# Tuning a nanobody against a helix-turn-helix protein

The target is a helix-turn-helix domain containing protein from Actinomycetes.

Target sequence: MKADRPRRARQLGSEQVEQLIADYQSGATVYELGDRFGIERRTVSNILHRHGVPMRRRGLSPEQVDDAIHLYKLGWSLARVGDHFGVNHTTVLNKLRERGIPTRDSHGRPRVEAGGTR

Starting nanobody, numbered sequentially along the chain: EVKLVESGGGLVQPGGSLRLSCAASGGDLDLPGMGWYRQTPGKQRDLVADISLSGRTKYGDSVKGRFTISRDNTKNTVYLQMNSLKPEDTAVYYCARKNPYRGGYDERDYDYWGQGTQVTVSS

The predicted pose of the binder on its target:
Amino acid sequence: MKADRPRRARQLGSEQVEQLIADYQSGATVYELGDRFGIERRTVSNILHRHGVPMRRRGLSPEQVDDAIHLYKLGWSLARVGDHFGVNHTTVLNKLRERGIPTRDSHGRPRVEAGGTR
Amino acid sequence: EVKLVESGGGLVQPGGSLRLSCAASGGDLDLPGMGWYRQTPGKQRDLVADISLSGRTKYGDSVKGRFTISRDNTKNTVYLQMNSLKPEDTAVYYCARKNPYRGGYDERDYDYWGQGTQVTVSS
């Protein structure tokens, strides 16, 4: 939340959403936007997805893959790891599979919700 | 708001040692990649060392074998142990937090910077 307004803390007004999208498209990171608008990084990503704004496509460097594995083993969901690095969760999944890391979400439940294991 | 505060700089003789600290506050408790850069007047900031969240390290060529980066996640602090110091190590040393969306080691790949601490190596 940009200010601690009592109006449902996770909701931005339409002008704020327009500004957030414009800032993202001008190169701001999800981290900067979360700080700037007073909302969680996941909320920024959700706003971008809801409004059809494509996430910037980036591969993971080998060092980033090591960190992704580390976060996943700490219990982070694939979606949360993806949000952290600004990549689609399927990019994270593919990199874990390339490194031979078993995934928890697809093993246990055909319909396991992403992020449920945060 | 992430805030980075360096400490441990100072004046030291050639061959001496210093230990720099970078305390992070604000933001998430899980620190992303953290690094140390140094800058001499008239030059761009050069990578000294980087340590990833998982503990993988990278060093600038001129400091390999002499400097060691480490991190203590319980204190949100990153350290740079500097041994066998030389006059050419004289610089302002900056702590920086890696932008997790970027995979390189250029200055632009770090999104938060401390104000710097001076290290002077002179006889």
């Amino acid at each position: 939340m940009k200010a601690d307004r009592p109006r449902r803390a996770r909701q931005l007004g339409s002008e704020q959403v327009e500004q957030l999208i414009a800032d993202y498209q001008s190169g701001a990171t999800v981290y900067e936007l979360g700080d700037r608008f007073g909302i969680e990084r996941r909320t920024v990503s959700n706003i971008l997805h809801r409004h059809g704004v494509p996430m910037r496509r980036r591969g993971l460097s080998p060092e980033q893959v090591d960190d992704a594995i580390h976060l996943y083993k700490l219990g982070w969901s694939l979606a949360r790891v993806g949000d952290h690095f600004g990549v689609n969760h399927t990019t994270v999944l593919n990199k874990l599979r390339e490194r031979g890391i078993p995934t928890r979400d697809s093993h246990g439940r055909p319909r396991v919700e992403a992020g449920g294991t945060r | 708001e992430v805030k980075l505060v360096e400490s441990g700089g100072g004046l030291v003789q050639p061959g001496g040692s210093l230990r720099l600290s970078c305390a992070a506050s604000g933001g998430d408790l899980d620190l992303p990649g953290m690094g140390w850069y140094r800058q001499t007047p008239g030059k761009q900031r050069d990578l000294v060392a980087d340590i990833s969240l998982s503990g993988r390290t990278k060093y600038g060529d001129s400091v390999k074998g002499r400097f060691t980066i480490s991190r203590d996640n319980t204190k949100n602090t990153v350290y740079l142990q500097m041994n066998s110091l030389k006059p050419e190590d004289t610089a302002v040393y900056y702590c920086a937090r890696k932008n997790p969306y970027r995979g390189g080691y250029d200055e632009r790949d770090y999104d938060y910077w401390g104000q710097g601490t001076q290290v002077t190596v002179s006889s």

All structures and binding effects here are computed, so they are plausible guesses rather than measurements.

## The CDR2 and CDR3 loops

The first candidate puts glycine in place of Leu53, in the binder's CDR2 loop, and is expected to reduce affinity. Glycine removes a hydrophobic side chain and loosens the backbone, but neither version docks reliably, so contacts cannot explain the result. The starting design remains the current lead.

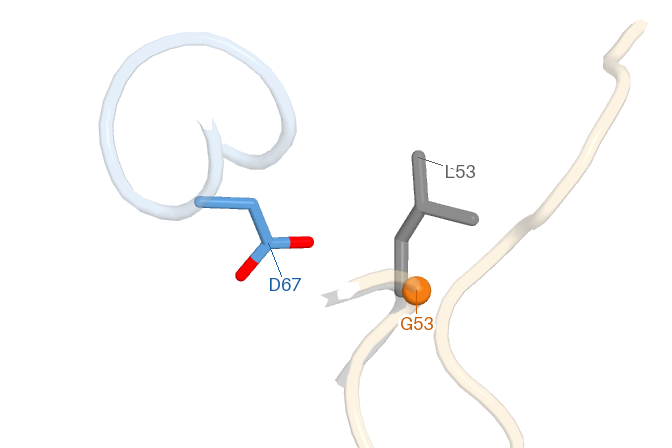
Glycine (orange) in place of Leu53 (gray), with target Asp67 (blue) and the old binder overlaid on the new pose. The close-ups each come from a single predicted structure, whose polar contacts are dashed; the text counts only contacts that most of the models share.

In CDR3, tyrosine in place of Asn99 together with alanine in place of Pro100 is also expected to reduce affinity. One swap adds bulk and the other frees the backbone. With the binding geometry still uncertain, neither can be singled out.

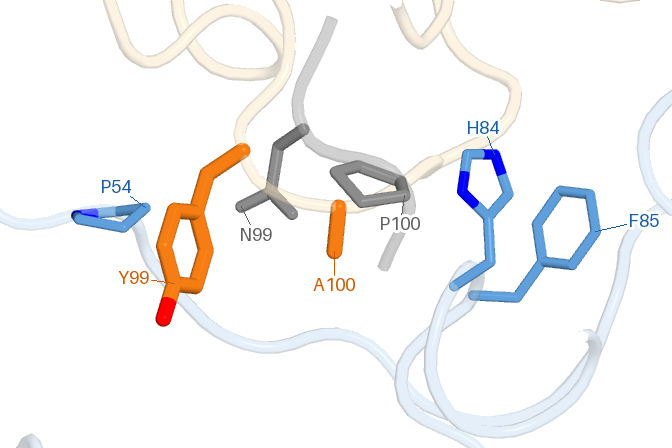
Tyrosine in place of Asn99 and alanine in place of Pro100, old binder overlaid, with target Pro54, His84 and Phe85.

Lysine in place of Arg56, in CDR2, leaves predicted affinity about the same. The lysine forms a salt bridge with target Asp66, though there is no dependable arginine pose for comparison. Both side chains are positive, which may make them interchangeable here. The binder keeps Arg56.

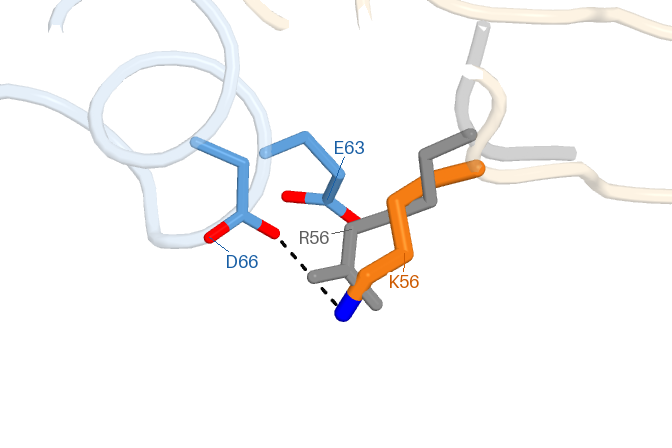
Lysine in place of Arg56, with target Glu63 and Asp66.

## CDR1 and target His84

Asparagine in place of Pro32, in CDR1, is expected to enhance affinity greatly. The binder now settles into a credible pose, yet Asn32 only grazes target His84. So light a contact hardly explains the gain; perhaps removing proline's rigid ring lets the loop take a more suitable shape. This candidate becomes the current lead.

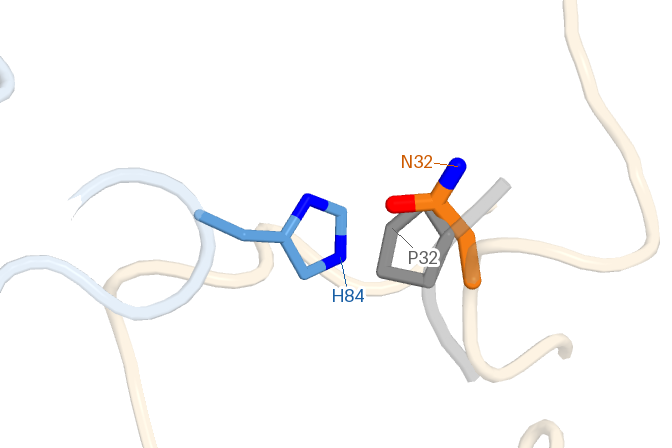
Asparagine in place of Pro32, with target His84.

Next door, phenylalanine in place of Leu31 makes no appreciable difference to expected affinity. Either residue rests against target Trp76 and makes a backbone hydrogen bond to target His84, so the ring seems to do the same hydrophobic job as leucine. Binder Ser54 shifts from target His70 to Asp66. The swap is not kept.

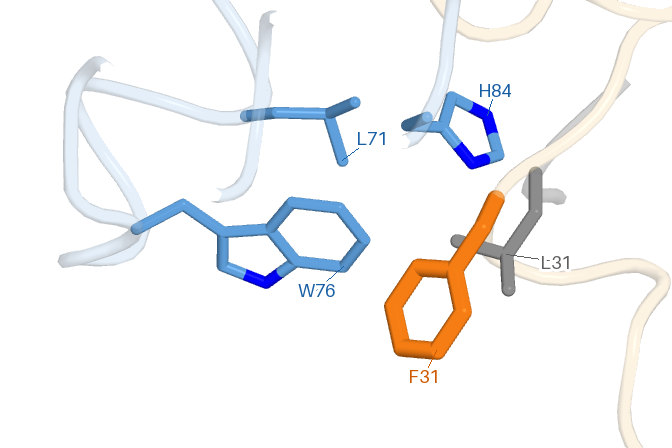
Phenylalanine in place of Leu31, with target Leu71, Trp76 and His84.

## Along CDR3

Combining glycine in place of Tyr101 with aspartate in place of Tyr105 is expected to reduce affinity sharply. Tyr101 lies against target Tyr31, His84, Phe85 and Gly86, with a backbone hydrogen bond to Arg58, whereas glycine scarcely reaches the target. Tyr105 hydrogen-bonds to target Glu63, whereas aspartate sets one negative charge beside another. Lost packing and repulsion could both contribute, and a new salt bridge from binder Lys98 to Glu63 does not compensate.

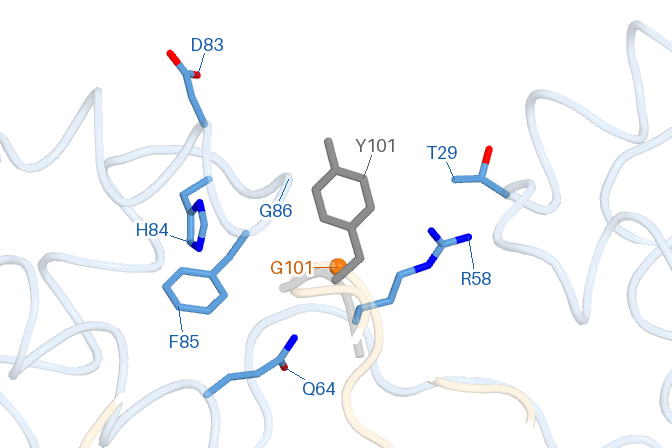
Glycine in place of Tyr101, with target Arg58, His84, Phe85 and Gly86.

With phenylalanine in place of Asn99 and lysine in place of Gly103, predicted affinity again falls steeply. Position 99 only brushes target Glu32 either way. Lys103 does more than glycine, hydrogen-bonding to the target's Gly59 backbone and leaning on Ser61, but binder Tyr101 and Tyr105 lose their packing against target His84 and Glu63, respectively. Either larger side chain may disturb the loop.

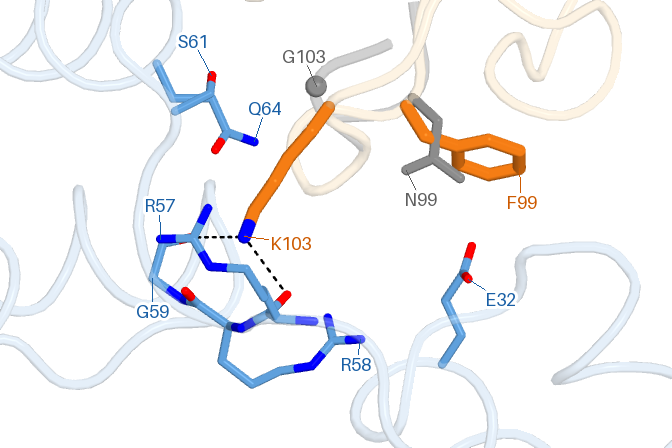
Phenylalanine in place of Asn99 and lysine in place of Gly103, with target Glu32, Gly59, Ser61 and Gln64.

Aspartate in place of Asn99, on its own, is expected to reduce affinity. It trades a faint contact with target Glu32 for packing against target Tyr31 and a salt bridge with Arg41. These apparently favorable contacts do not explain the loss, a reminder that one new salt bridge need not improve a whole interface.

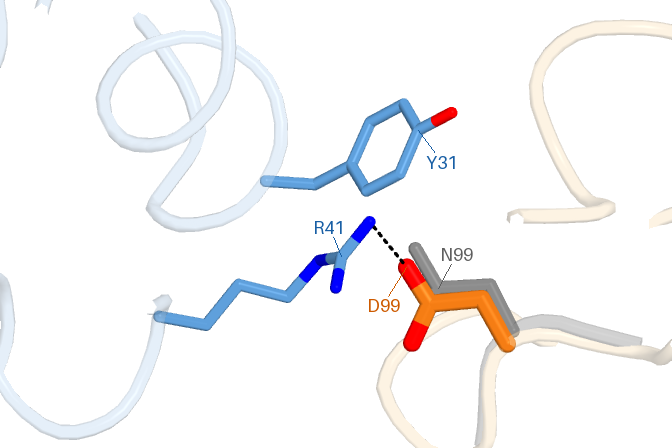
Aspartate in place of Asn99, old binder overlaid, with target Tyr31 and Arg41.

## CDR2 and CDR3 around the target's Asp67 helix

A candidate with leucine in place of Ser54 is expected to reduce affinity. This CDR2 serine hydrogen-bonds to target Asp67 through both backbone and side chain. Leucine lies against target Asp66 and His70 but makes neither bond. Binder Ser52 and Leu53 also lose their bonds to Asp67, and Leu53 leaves target Leu71. The small polar residue probably supports this whole network.

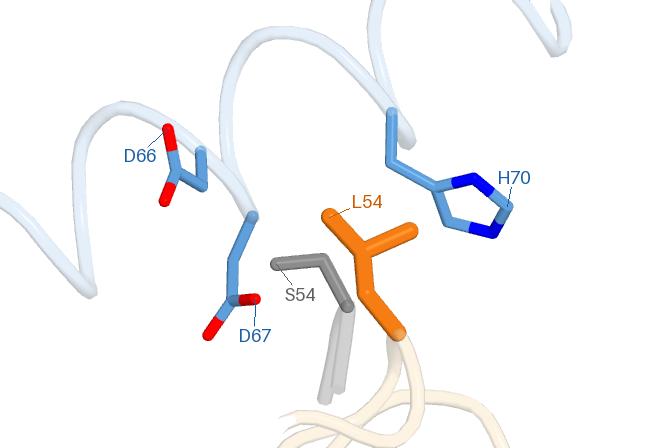
Leucine in place of Ser54, with target Asp66, Asp67 and His70.

Predicted affinity also drops with lysine in place of Arg102, in CDR3. Both residues form a salt bridge with target Glu32 and a backbone hydrogen bond to target Gln64, so the contacts leave the difference unexplained.

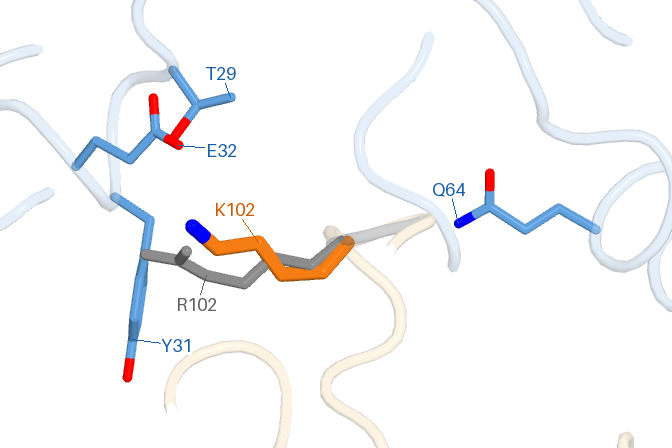
Lysine in place of Arg102, old binder overlaid, with target Thr29, Tyr31, Glu32 and Gln64.

Histidine in place of Ser54, paired with leucine in place of Arg102, is expected to reduce affinity severely. The binder no longer docks reliably. The swaps remove both the hydroxyl that bonds to target Asp67 and the charge that pairs with target Glu32, plausibly loosening two loops at once. The current lead still carries only the Asn32 swap.

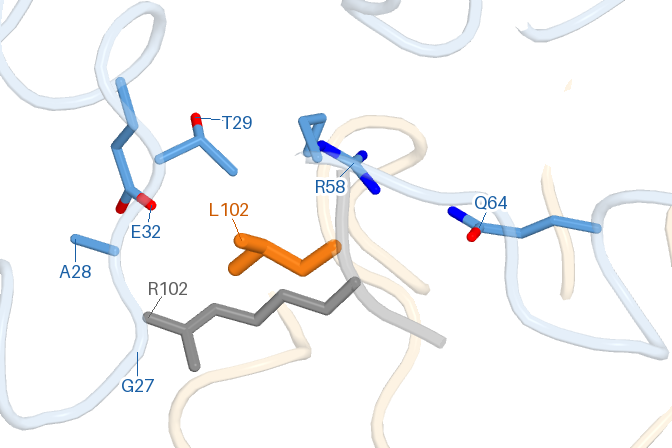
Leucine in place of Arg102, with target Thr29, Glu32, Arg58 and Gln64.

## CDR3 between target Gly59 and Gly86

Phenylalanine in place of both Tyr101 and Tyr105 is expected to leave affinity essentially unchanged. Phe101 still covers target His84, Phe85 and Gly86, though not Tyr31. Phe105 stays against target Glu63 but cannot hydrogen-bond to it. The two hydroxyls appear dispensable while the rings remain, and the current lead stands.

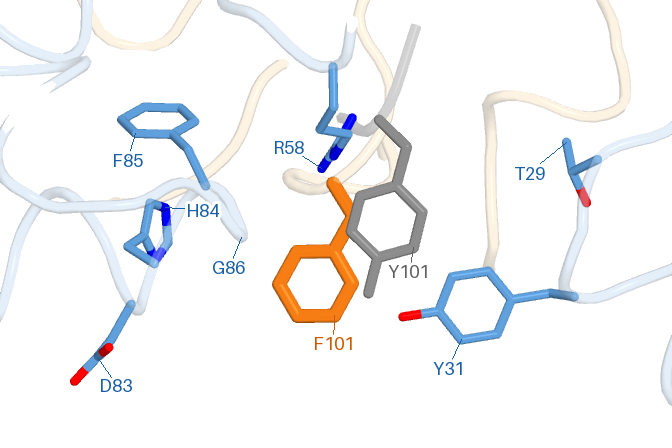
Phenylalanine in place of Tyr101, with target Tyr31, Arg58, His84, Phe85 and Gly86.

Arginine in place of Tyr101, together with glutamine in place of Gly103, is expected to enhance affinity. Arg101 retains contact with target Phe85 and Gly86 and adds a salt bridge to Asp83, plus a hydrogen bond to its backbone. Where glycine hardly touched, Gln103 fits against target Ser61 and Gln64, hydrogen-bonding to Gln64 and the Gly59 backbone.

The pose shifts, bringing binder Pro100 onto target Phe85 and costing binder Arg102 its bond to Gln64. The new polar contacts seem to outweigh what is lost, although this comparison cannot divide the credit. Both swaps enter the current lead.

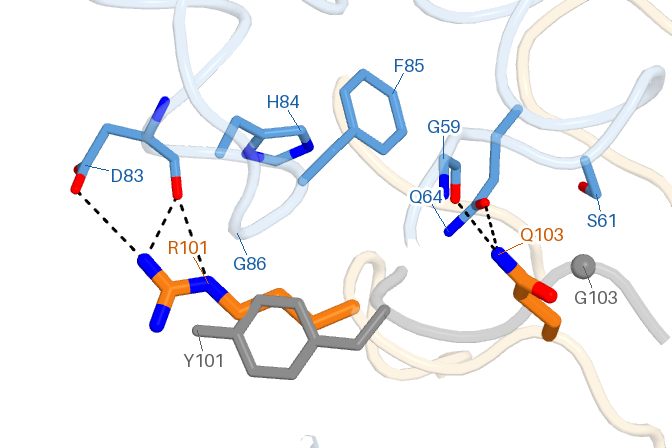
Arginine in place of Tyr101 and glutamine in place of Gly103, with target Gly59, Ser61, Gln64, Asp83 and Phe85.

## The target surface from Gly59 to Leu71

Tyrosine in place of Leu53 with asparagine in place of Tyr105 lowers expected affinity. Tyr53 meets the same target residues as leucine, Asp67, His70 and Leu71, but loses the backbone hydrogen bond to Asp67. The shorter Asn105 gives up the bond to target Glu63 and finds no lasting partner. Either loss could matter.

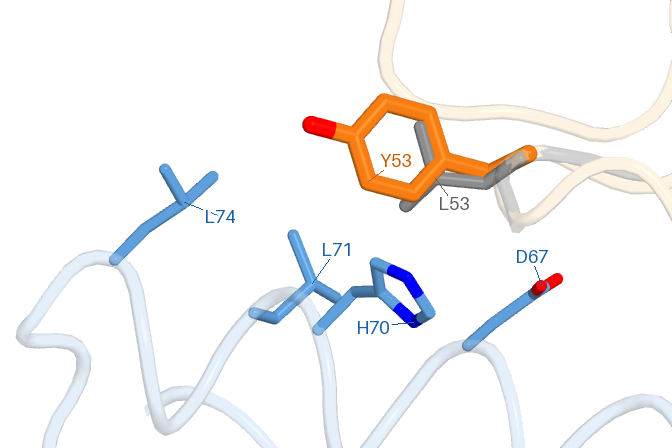
Tyrosine in place of Leu53, with target Asp67, His70, Leu71 and Leu74.

Putting proline in place of Ser52 and tyrosine in place of Arg102 is likewise expected to reduce affinity. Proline cannot supply serine's hydrogen bond to target Asp67, and binder Arg56 loses its packing against target Pro62 and Glu63. Arg102 only skims the target in the current lead, while Tyr102 rests on the target's own Arg56. Disruption of CDR2 is a plausible cause, but the swaps are not tested separately.

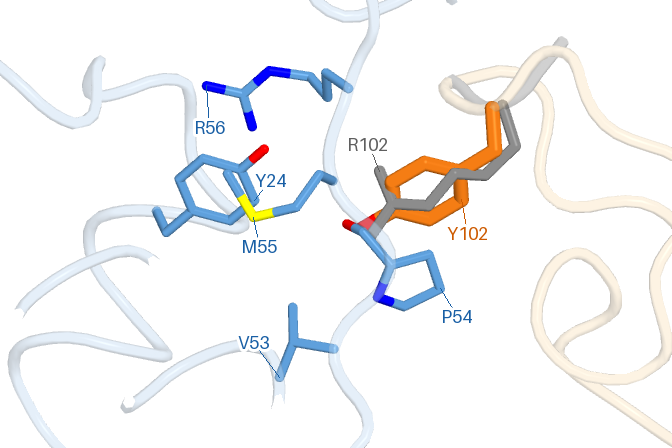
Tyrosine in place of Arg102, old binder overlaid, with target Tyr24, Pro54, Met55 and Arg56.

Restoring glycine in place of Gln103 is expected to reduce affinity greatly. The hydrogen bonds to target Gly59 and Gln64 disappear, along with the packing against Ser61. Because this swap comes alone, it shows that glutamine matters to the prediction, at least alongside Arg101, probably by fastening CDR3 near the start of the target helix.

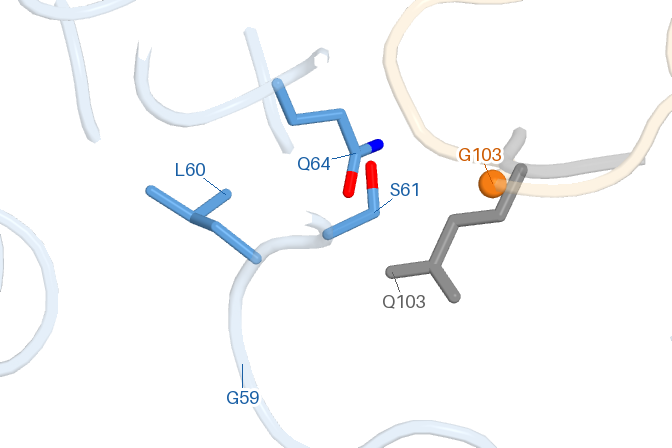
Glycine in place of Gln103, with target Gly59, Leu60, Ser61 and Gln64.

## CDR1 and CDR3 together

Phenylalanine in place of Leu31, now with lysine in place of Tyr105, is expected to enhance affinity. Phe31 keeps leucine's contacts with target Trp76 and His84 and also reaches Leu71 and Leu74, covering more of a hydrophobic patch. Lys105 turns the hydrogen bond with target Glu63 into a salt bridge. Phenylalanine alone was neutral in an earlier lead, but it packs differently here, so either swap or both may contribute. Both join the current lead.

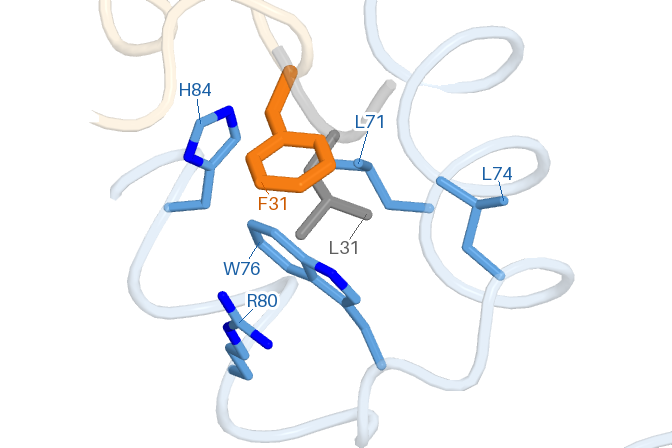
Phenylalanine in place of Leu31, with target Leu71, Leu74, Trp76, Arg80 and His84.

A candidate with glutamine in place of Asn32 and tyrosine in place of Arg101 is expected to reduce affinity. Asn32 now hydrogen-bonds to target His84, which the longer glutamine merely brushes. Tyr101 regains broad packing but forfeits the salt bridge with target Asp83, and binder Pro100 leaves target Phe85. New bonds from binder Asn99 and Arg102 to target Glu32 apparently fail to compensate. Neither swap can be blamed alone, and neither is kept.

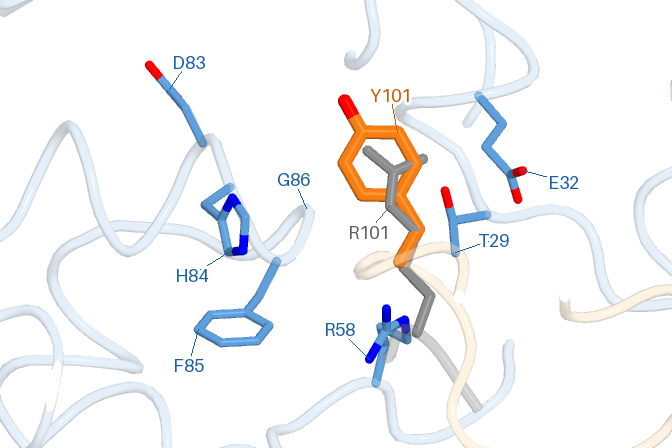
Tyrosine in place of Arg101, with target Glu32, Arg58, Asp83, His84 and Phe85.

## The whole interface

The best design carries Phe31, Asn32, Arg101, Gln103 and Lys105. Its interface is confidently modelled, and together the swaps are expected to enhance affinity greatly over the start.

Final sequence: EVKLVESGGGLVQPGGSLRLSCAASGGDLDFNGMGWYRQTPGKQRDLVADISLSGRTKYGDSVKGRFTISRDNTKNTVYLQMNSLKPEDTAVYYCARKNPRRQGKDERDYDYWGQGTQVTVSS

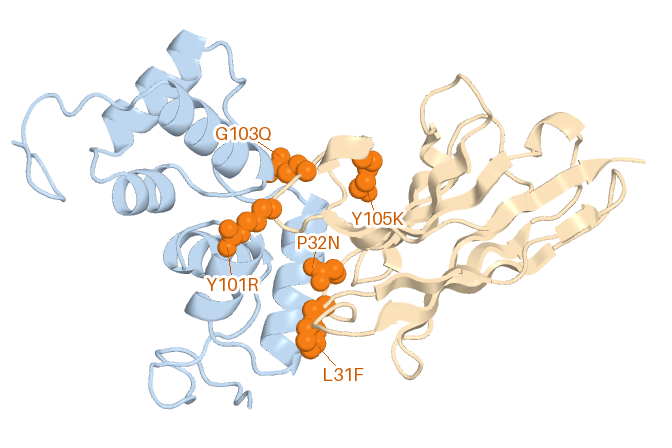
The final complex, with the target pale blue, the binder pale orange and the changed side chains as orange spheres.

In CDR1, the predictions favor asparagine at 32, beside target His84, and a hydrophobic side chain at 31 for the target's Leu71, Leu74 and Trp76 patch. In CDR2, they favor keeping the small polar Ser52 and Ser54 around Leu53, preserving the loop's hydrogen bonds to target Asp67. Either arginine or lysine at 56 can pair with target Asp66.

In CDR3, they favor long polar side chains: Gln103 for target Gly59 and Gln64, Arg101 for target Asp83, and Lys105 for target Glu63. The evidence for glutamine is the most direct, since the two positive residues arrive only in paired swaps. Asn99, Pro100 and Arg102 are best retained, as every candidate altering them has lower predicted affinity.

The predictions argue against proline at 32, glycine at 53 or 103, and bulk at 54. Paired swaps also cast doubt on proline at 52, glycine at 101 and a negative charge at 105, facing target Glu63.